# Changing a nanobody against a Lachnospiraceae acyl carrier-related protein

Our target was the peptide maturation system acyl carrier-related protein from Lachnospiraceae.

Target sequence, possibly a single domain: MEKEAIEKWIEEYIENTIHITVDKKISLLDPRNGMLPRDLLQLYFAVESYFGIKFEERNVIDERFDYLCNMVDAIQEKLKKIRTEINTYE

Starting nanobody, numbered sequentially along the chain: QVQLVESGGGLVQAGGSLRLSCAASGSTFSDYNMGWYRQAPGKQRELVAVIFGEDIAHYADSVEGRSTISSDNAKNTVYLQLSSLKPEDTAVYYCNARLIGSLFYSTEGRYWGQGTQVTVSS

Modelled complex:
């Protein structure tokens, strides 16, 4: 499944690069996960870099990044837009 | 700079299948996310499938359920299996490498093969 594979990639990034084991039932913003705000920002940019997407509304309150499952959904939505935009900018 | 060579195109009857291959050379395969695009005459080049690493595949709606992208990173090769082919799938199919860190709509960090013709007869 695409979503399960994306979720696993994020979990592996957090474990291997940020060195935290995340409980996906707890918000990524919750201090009990052990993630600092800079760790979440690092994850955010890593997602953009790896998948080649940009979340242009970073200053909009977007509860979609509060839980791992919501981040996965946000990534998938951006990927669905790739097909029509590939040659728009030169 | 990475060089990409596609193979596996040809003439096939509607309902048939083809497997396209793309061999990459000249750079480290893991620095890129690989994909397949196609362009029919008079149309824009469009995404068919993209794979991130070996594990995460994303498909255009037009081919979802009829295609499988896979990667063998040890062989620096990406594959596209097309099945239940339709005349509308007739196009030149291009392998693409996107350097990790570049955006999909950017022309920088994008490398293209020469393309392989797929023709689906009715």
């Amino acid at each position: 499944m695409e979503k399960e594979a994306i979720e696993k990639w994020i979990e592996e990034y957090i474990e291997n690069t940020i060195h935290i084991t995340v409980d996906k039932k707890i918000s990524l913003l919750d201090p009990r996960n052990g993630m600092l705000p800079r760790d979440l920002l690092q994850l955010y940019f890593a997602v953009e870099s790896y998948f080649g997407i940009k979340f242009e509304e970073r200053n909009v309150i977007d509860e979609r990044f509060d839980y791992l499952c919501n981040m996965v959904d946000a990534i998938q939505e951006k990927l669905k837009k790739i097909r029509t935009e590939i040659n728009t900018y030169e | 700079q990475v060089q990409l060579v596609e193979s596996g195109g040809g003439l096939v009857q509607a309902g048939g299948s083809l497997r396209l291959s793309c061999a990459a050379s000249g750079s480290t395969f893991s620095d890129y996310n690989m994909g397949w695009y196609r362009q029919a005459p008079g149309k824009q080049r469009e995404l068919v499938a993209v794979i991130f690493g070996e594990d995460i595949a994303h498909y255009a709606d037009s081919v979802e359920g009829r295609s499988t992208i896979s990667s063998d990173n040890a062989k620096n090769t990406v594959y596209l299996q097309l099945s239940s082919l339709k005349p509308e799938d007739t196009a030149v199919y291009y392998c693409n490498a996107r350097l990790i860190g570049s955006l999909f709509y950017s022309t920088e960090g994008r490398y293209w093969g020469q393309g392989t013709q797929v023709t689906v007869s009715s």

Every structure and binding outcome you will meet here was computed, and none was measured.

## G53F/R98L/Y105F

We began with G53F/R98L/Y105F. In the binder, the backbone of G53 in CDR2 hydrogen-bonded to target Y50. In CDR3, R98 bonded to the backbone of that same tyrosine, and Y105 lay against target Y89.

This variant was predicted to bind far worse, and it could not be placed reliably on the target. Disturbing the bonds around target Y50 may have been costly, but we could not single out one change.

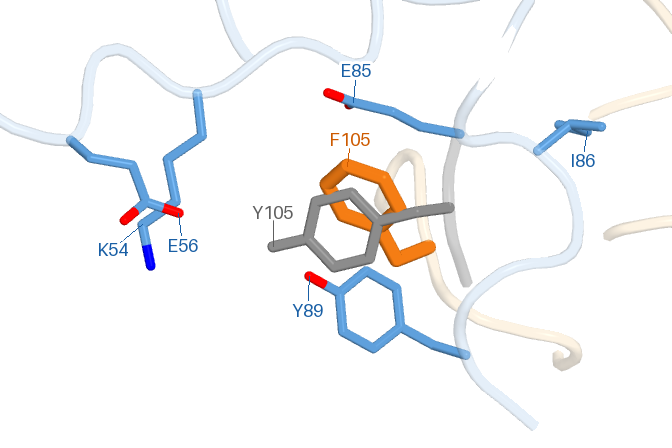
Y105F overlaid on the earlier pose near target K54, E85, I86 and Y89, with the old side chain gray, the new one orange and target residues blue. Each close-up shows one of several predicted models, with close polar atoms joined by dashes; the text follows the consensus of the predictions, so the two can differ.

## F52H

Binder F52, in CDR2, rested against target Y50, F51 and L79. In the F52H variant, the predicted interaction was greatly weakened, and no dependable pose emerged. Histidine is smaller and more polar than phenylalanine, which probably suited this greasy patch poorly.

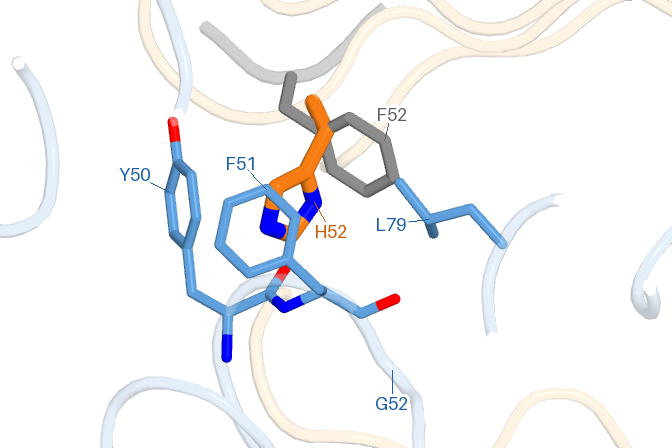
F52H overlaid on the earlier pose, with target Y50, F51, G52 and L79.

## F104G

In CDR3, F104 touched target F51, G52 and I82, and shared a backbone hydrogen bond with G52. F104G removed its ring.

My guess from the prediction was that binding stayed about the same. The glycine only grazed target G52, and binder L103 lost target I53, while binder R98 gained a bond to the backbone of target S49. That may have partly compensated. The starting nanobody remained our working design.

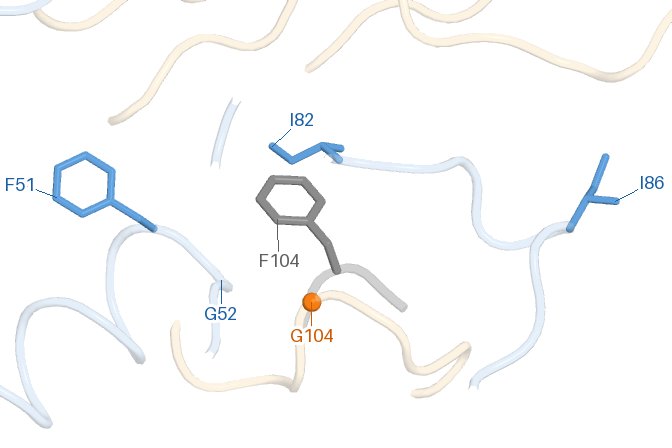
F104G with target F51, G52, I82 and I86.

## F52Y

F52Y added a hydroxyl to the ring lying against target Y50, F51 and L79. The binder bearing it was predicted to engage less tightly than the working design.

The tyrosine kept those neighbors and added hydrogen bonds to target Y50 and the F51 backbone. But binder L47 lost target I82, and binder H58 lost its bond to target E2. Perhaps accommodating the hydroxyl shifted the surrounding interface.

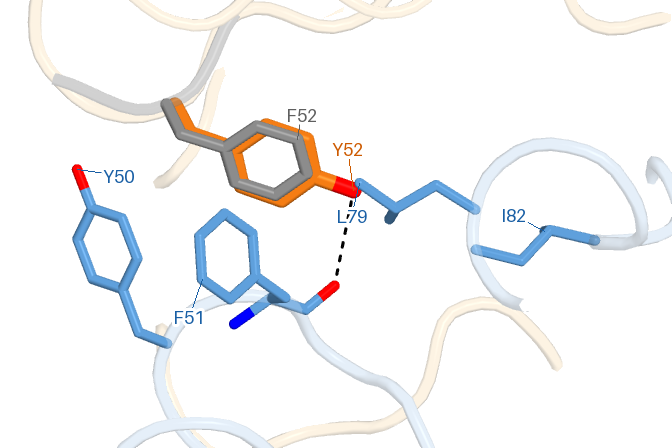
F52Y with target Y50, F51, L79 and I82.

## T107R

T107, in CDR3, only brushed target Y89 and E90. The T107R variant probably bound better, by the computed estimate, and became the working design.

The arginine lay against target I86, while binder Q44 picked up target T84 and binder L103 picked up target G52. Longer reach may have helped, though no salt bridge appeared to suggest a role for the charge.

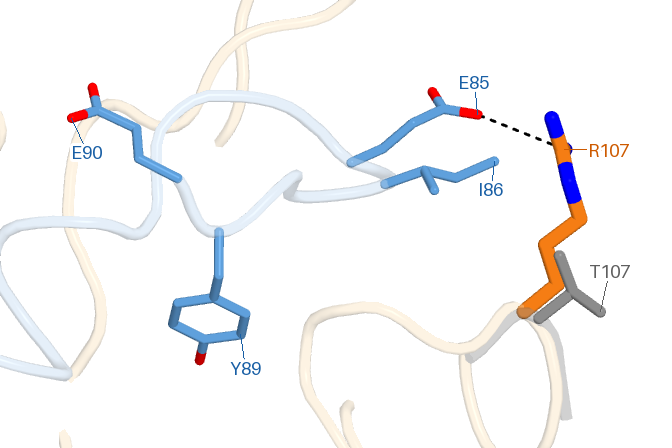
T107R with target E85, I86, Y89 and E90.

## L103F/F104Y/Y105G

This candidate changed a stretch of CDR3. L103 touched target G52 and I53; F104 touched target F51, G52 and I82, with its backbone bond to G52; and Y105 now touched target K54, N87 and Y89.

In the L103F/F104Y/Y105G variant, the modelled interaction was strengthened, and we carried all three changes forward. F103 spread across target E48, G52, I53 and K54. Y104 kept G52, I82 and the backbone bond, while G105 just skimmed target E85. Elsewhere, binder Y37 gained a hydrogen bond to target E85, and binder R98 met target G52. A broader ring and a more flexible loop may have improved the fit, but this candidate could not apportion the credit.

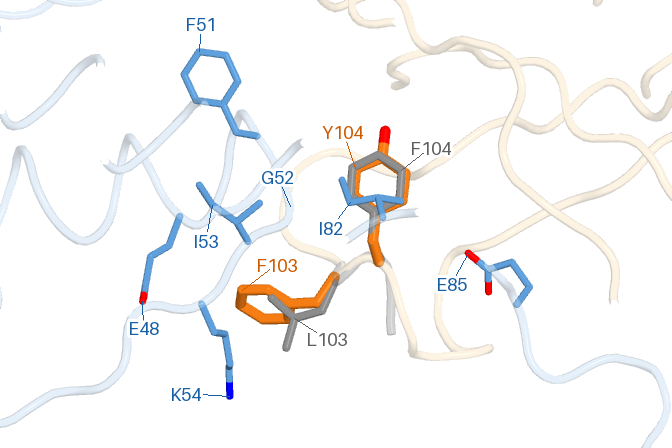
L103F and F104Y with target E48, F51, G52, I53, K54, I82 and E85.

## F52L/R98I/F103N

Here F52L replaced the ring against target Y50, F51 and L79. R98I replaced the arginine that touched target G52 and bonded to the S49 and Y50 backbones. F103N replaced the ring spanning target E48, G52, I53 and K54.

My guess, going by the model, was that this combination weakened binding. The nanobody adopted a different pose, with L52 on target I82, N103 on target E85 and I98 without a lasting partner. Together, the changes probably removed too much support for the original arrangement.

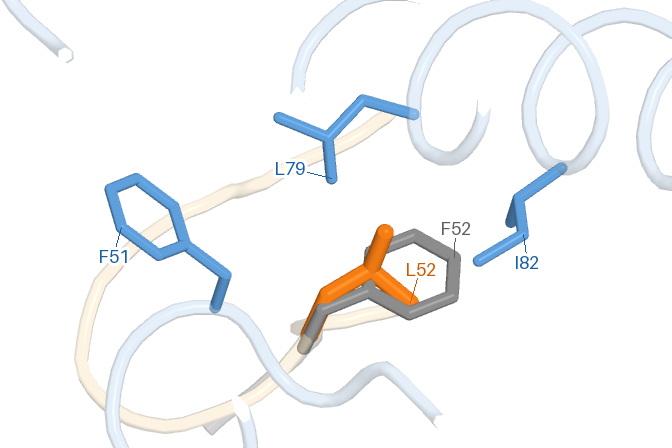
F52L with target F51, L79 and I82, the old binder overlaid on the new pose.

## H58Y

H58, in CDR2, touched target E2, L79 and K80, hydrogen-bonding to E2 and the L79 backbone. The binder bearing H58Y was expected to hold the target less tightly than the working design.

The tyrosine kept L79 and K80 and bonded to the K80 backbone, but lost both of histidine's bonds. Binder I56 also lost target W9, binder R45 lost its backbone bond to target E85, and binder W112 moved from E85 to Y89. The compact histidine seemed better shaped to bridge its polar partners.

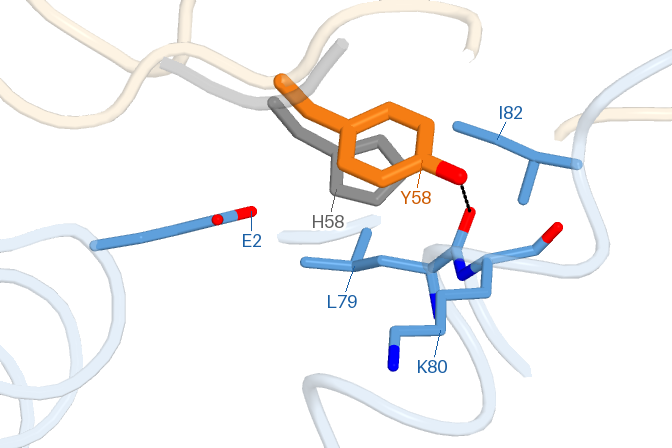
H58Y with target E2, L79, K80 and I82.

## V50I

Binder V50, in CDR2, had no consistent contact with the target. The V50I variant was predicted to bind better, and it became the working design.

The isoleucine reached target I82. One extra carbon plausibly closed a gap between hydrophobic surfaces while preserving valine's branched shape.

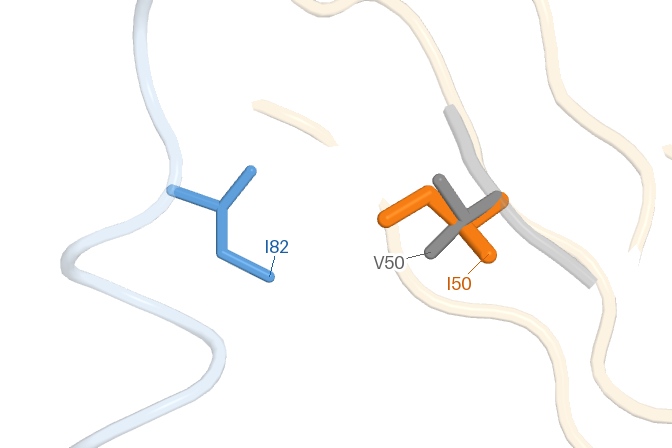
V50I with target I82.

## R107K

By now, binder R107 rested against target Y89. In the R107K variant, the computed interaction was essentially preserved. Lysine made only glancing contact with Y89, suggesting that this contact mattered little. We kept arginine.

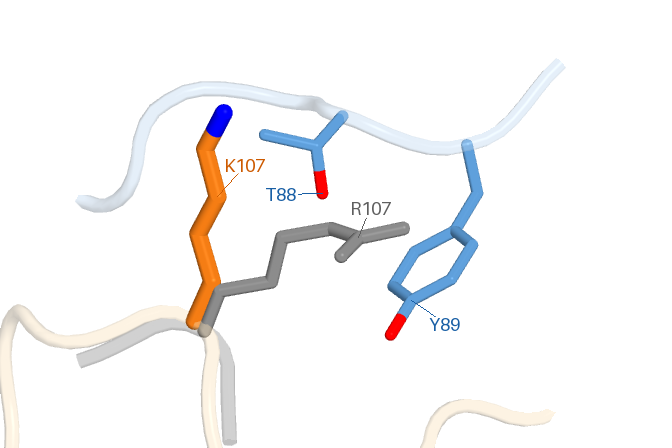
R107K with target T88 and Y89.

## F52I

F52I put a branched aliphatic side chain in place of the ring against target Y50, F51 and L79. My guess from the calculation was that it weakened binding severely, and no trustworthy pose was found.

Being hydrophobic was apparently not enough. Taken with histidine and tyrosine, this suggested that the site favored a ring both flat and nonpolar.

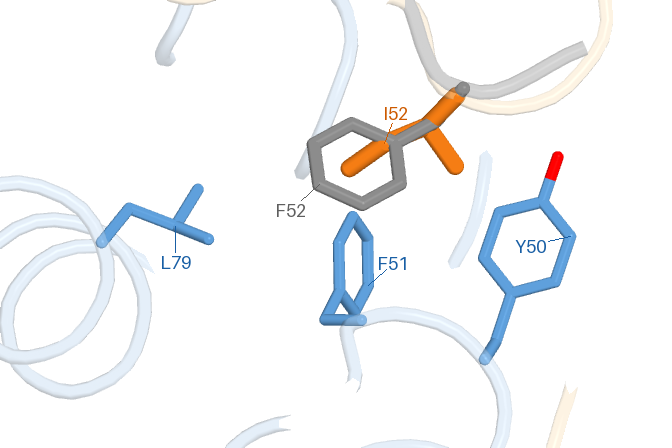
F52I overlaid on the earlier pose, with target Y50, F51 and L79.

## R98Y

Binder R98 bonded to the backbones of target S49 and Y50 and touched target G52. The binder bearing R98Y was predicted to engage far less tightly than the working design.

The tyrosine found no stable partner, binder Y37 lost target E85, and binder Q44 lost target T84. Arginine can donate hydrogen bonds to several backbone carbonyls at a helix end, a job that a rigid tyrosine probably could not take over.

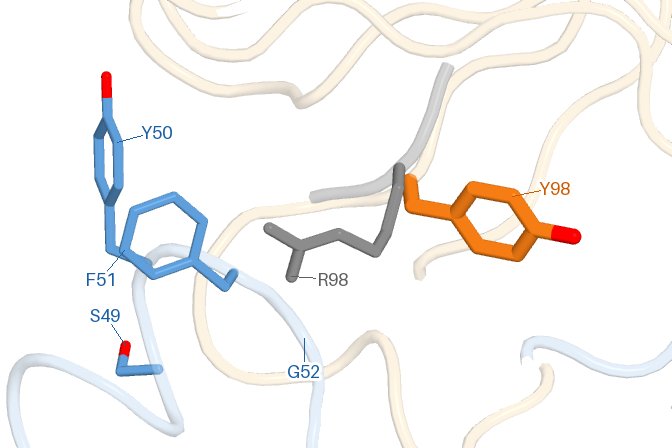
R98Y with target S49, Y50, F51 and G52.

## F103Y

Binder F103 covered target E48, G52, I53 and K54. The F103Y variant bound about equally in the prediction, and we stayed with phenylalanine.

The tyrosine retained I53 and K54 but not E48 or G52, and binder Y37 lost its bond to target E85. Either ring seemed adequate here, although the contacts did not explain why those losses cost so little.

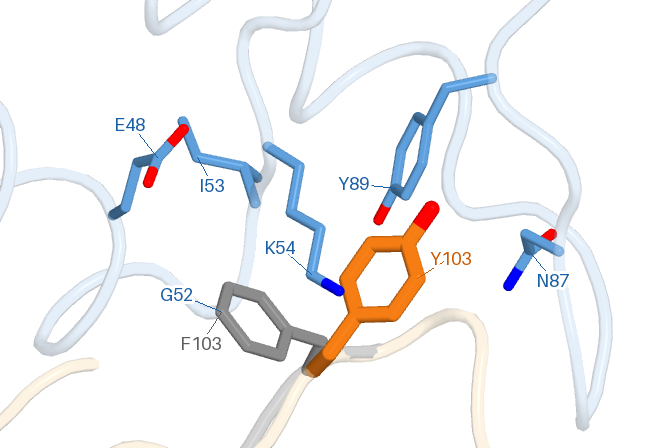
F103Y with target E48, G52, I53, K54, N87 and Y89.

## R107D

R107D reversed the charge of the residue leaning on target Y89. In this variant, the predicted interaction was largely unchanged, and arginine stayed.

The aspartate made no persistent contact. So neither positive charge nor long reach seemed necessary in this design, leaving the earlier gain from T107R without a clear explanation.

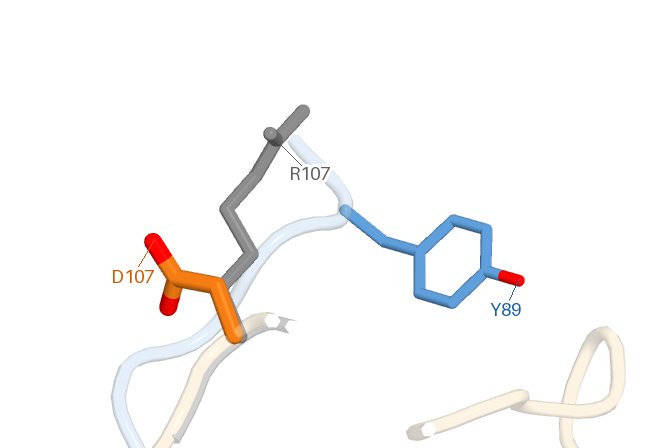
R107D with target Y89.

## G101Q

G101, in CDR3, used its backbone to hydrogen-bond with both the backbone and the side chain of target S49. My guess, based on the modelling, was that G101Q weakened binding.

Glutamine kept only the bond between backbones. Binder Q44 lost target T84, while binder R107 gained target I86. Glycine probably let the loop approach S49 in a way that a side chain hindered.

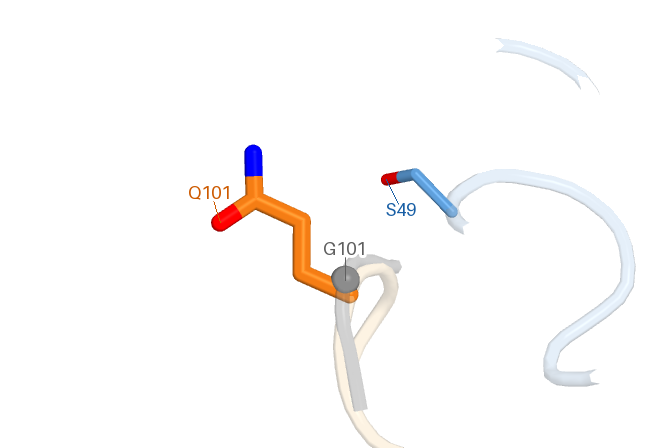
G101Q with target S49.

## Y104F

Y104F took the hydroxyl off a residue that now touched target F51, G52 and I82 and shared a backbone bond with G52. The binder bearing it was computed to engage less tightly than the working design.

Phenylalanine made the same contacts, so these offered no explanation. The comparison did favor tyrosine in this loop, even though the starting loop had tolerated losing the ring altogether.

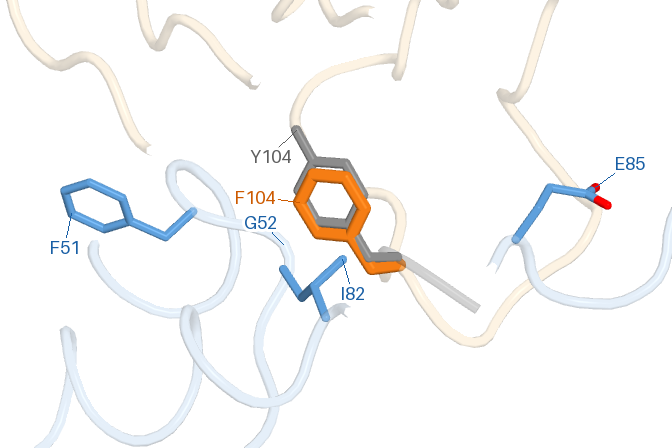
Y104F with target F51, G52, I82 and E85.

## I50P/G53L/Y104N

In the binder, I50 touched target I82, the G53 backbone bonded to target Y50, and Y104 held target F51, G52 and I82. The I50P/G53L/Y104N variant was predicted to bind far worse, with no credible pose.

Proline may have distorted the strand, leucine may have crowded target Y50, and asparagine offered little hydrophobic surface. We could not separate these possibilities.

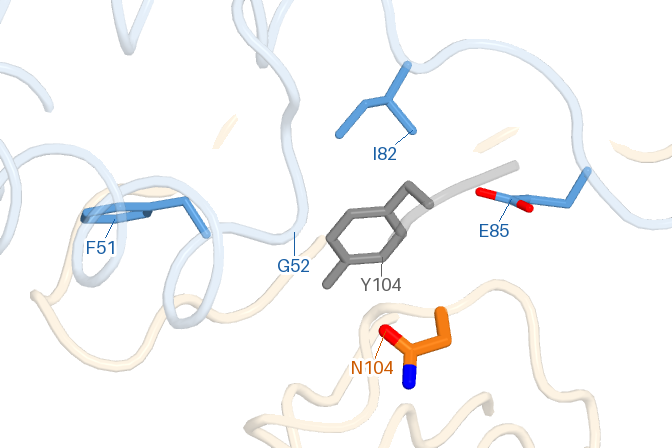
Y104N overlaid on the earlier pose, with target F51, G52, I82 and E85.

## G105R

Binder G105, in CDR3, lightly touched target E85. In the G105R variant, the modelled interaction was weakened.

The arginine formed no salt bridge with E85 and merely brushed target I86. Binder Y104 gained target I53 and K54, but the framework suffered: Y37 and R45 lost their bonds to target E85, and Q44 lost target T84. The added bulk may have displaced that target loop.

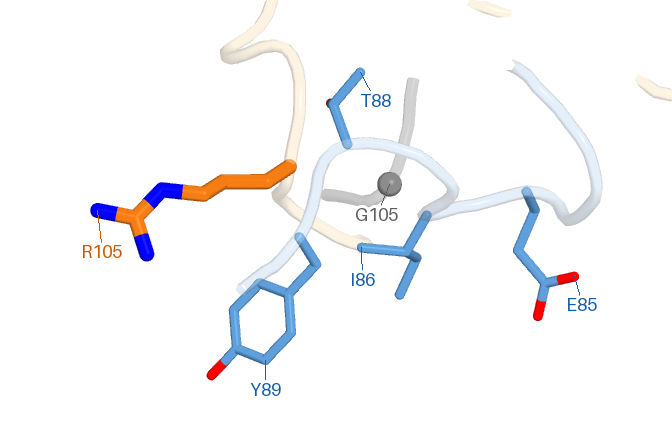
G105R with target E85, I86, T88 and Y89.

## V50I/L103F/F104Y/Y105G/T107R

The best design overall carried V50I/L103F/F104Y/Y105G/T107R. It was predicted to bind far better than the starting nanobody, with a confidently modelled interface.

Final sequence: QVQLVESGGGLVQAGGSLRLSCAASGSTFSDYNMGWYRQAPGKQRELVAIIFGEDIAHYADSVEGRSTISSDNAKNTVYLQLSSLKPEDTAVYYCNARLIGSFYGSREGRYWGQGTQVTVSS

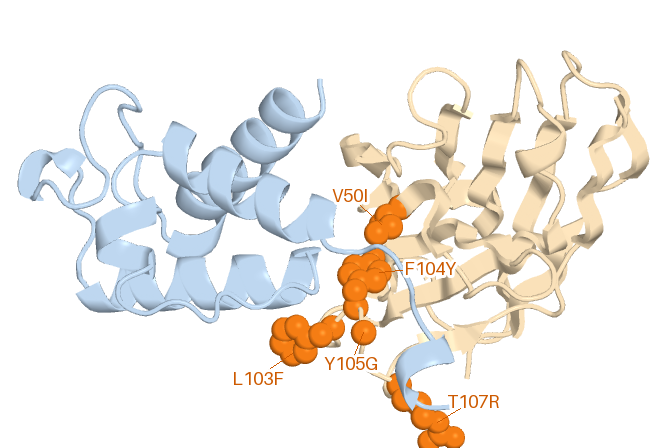
The whole final complex, with the target pale blue, the binder pale orange and side chains that differ from the start as orange spheres.

So what did this target want? Around target Y50, F51 and L79, the predictions favored phenylalanine at binder position 52 over a more polar ring or a branched chain. They favored isoleucine at binder 50 to reach target I82, and histidine at 58 to bridge target E2 and L79. Binder I56, never varied, covered target A5, I6, W9 and F51.

Along target S49 to K54, they favored arginine at binder 98 for backbone hydrogen bonds, glycine at 101 for close approach, either phenylalanine or tyrosine at 103, and tyrosine over phenylalanine at 104. Binder G53 also bonded to target Y50, though it was never changed alone.

Finally, the binder's framework residues Y37, Q44, R45, L47 and W112 lined target I82 to E85, where binder R110 added a salt bridge to E85. Nearby, glycine was favored over arginine at binder 105, while 107 tolerated either charge. Above all, the predictions argued against replacing binder F52 or R98, and against adding bulk at G101 or G105.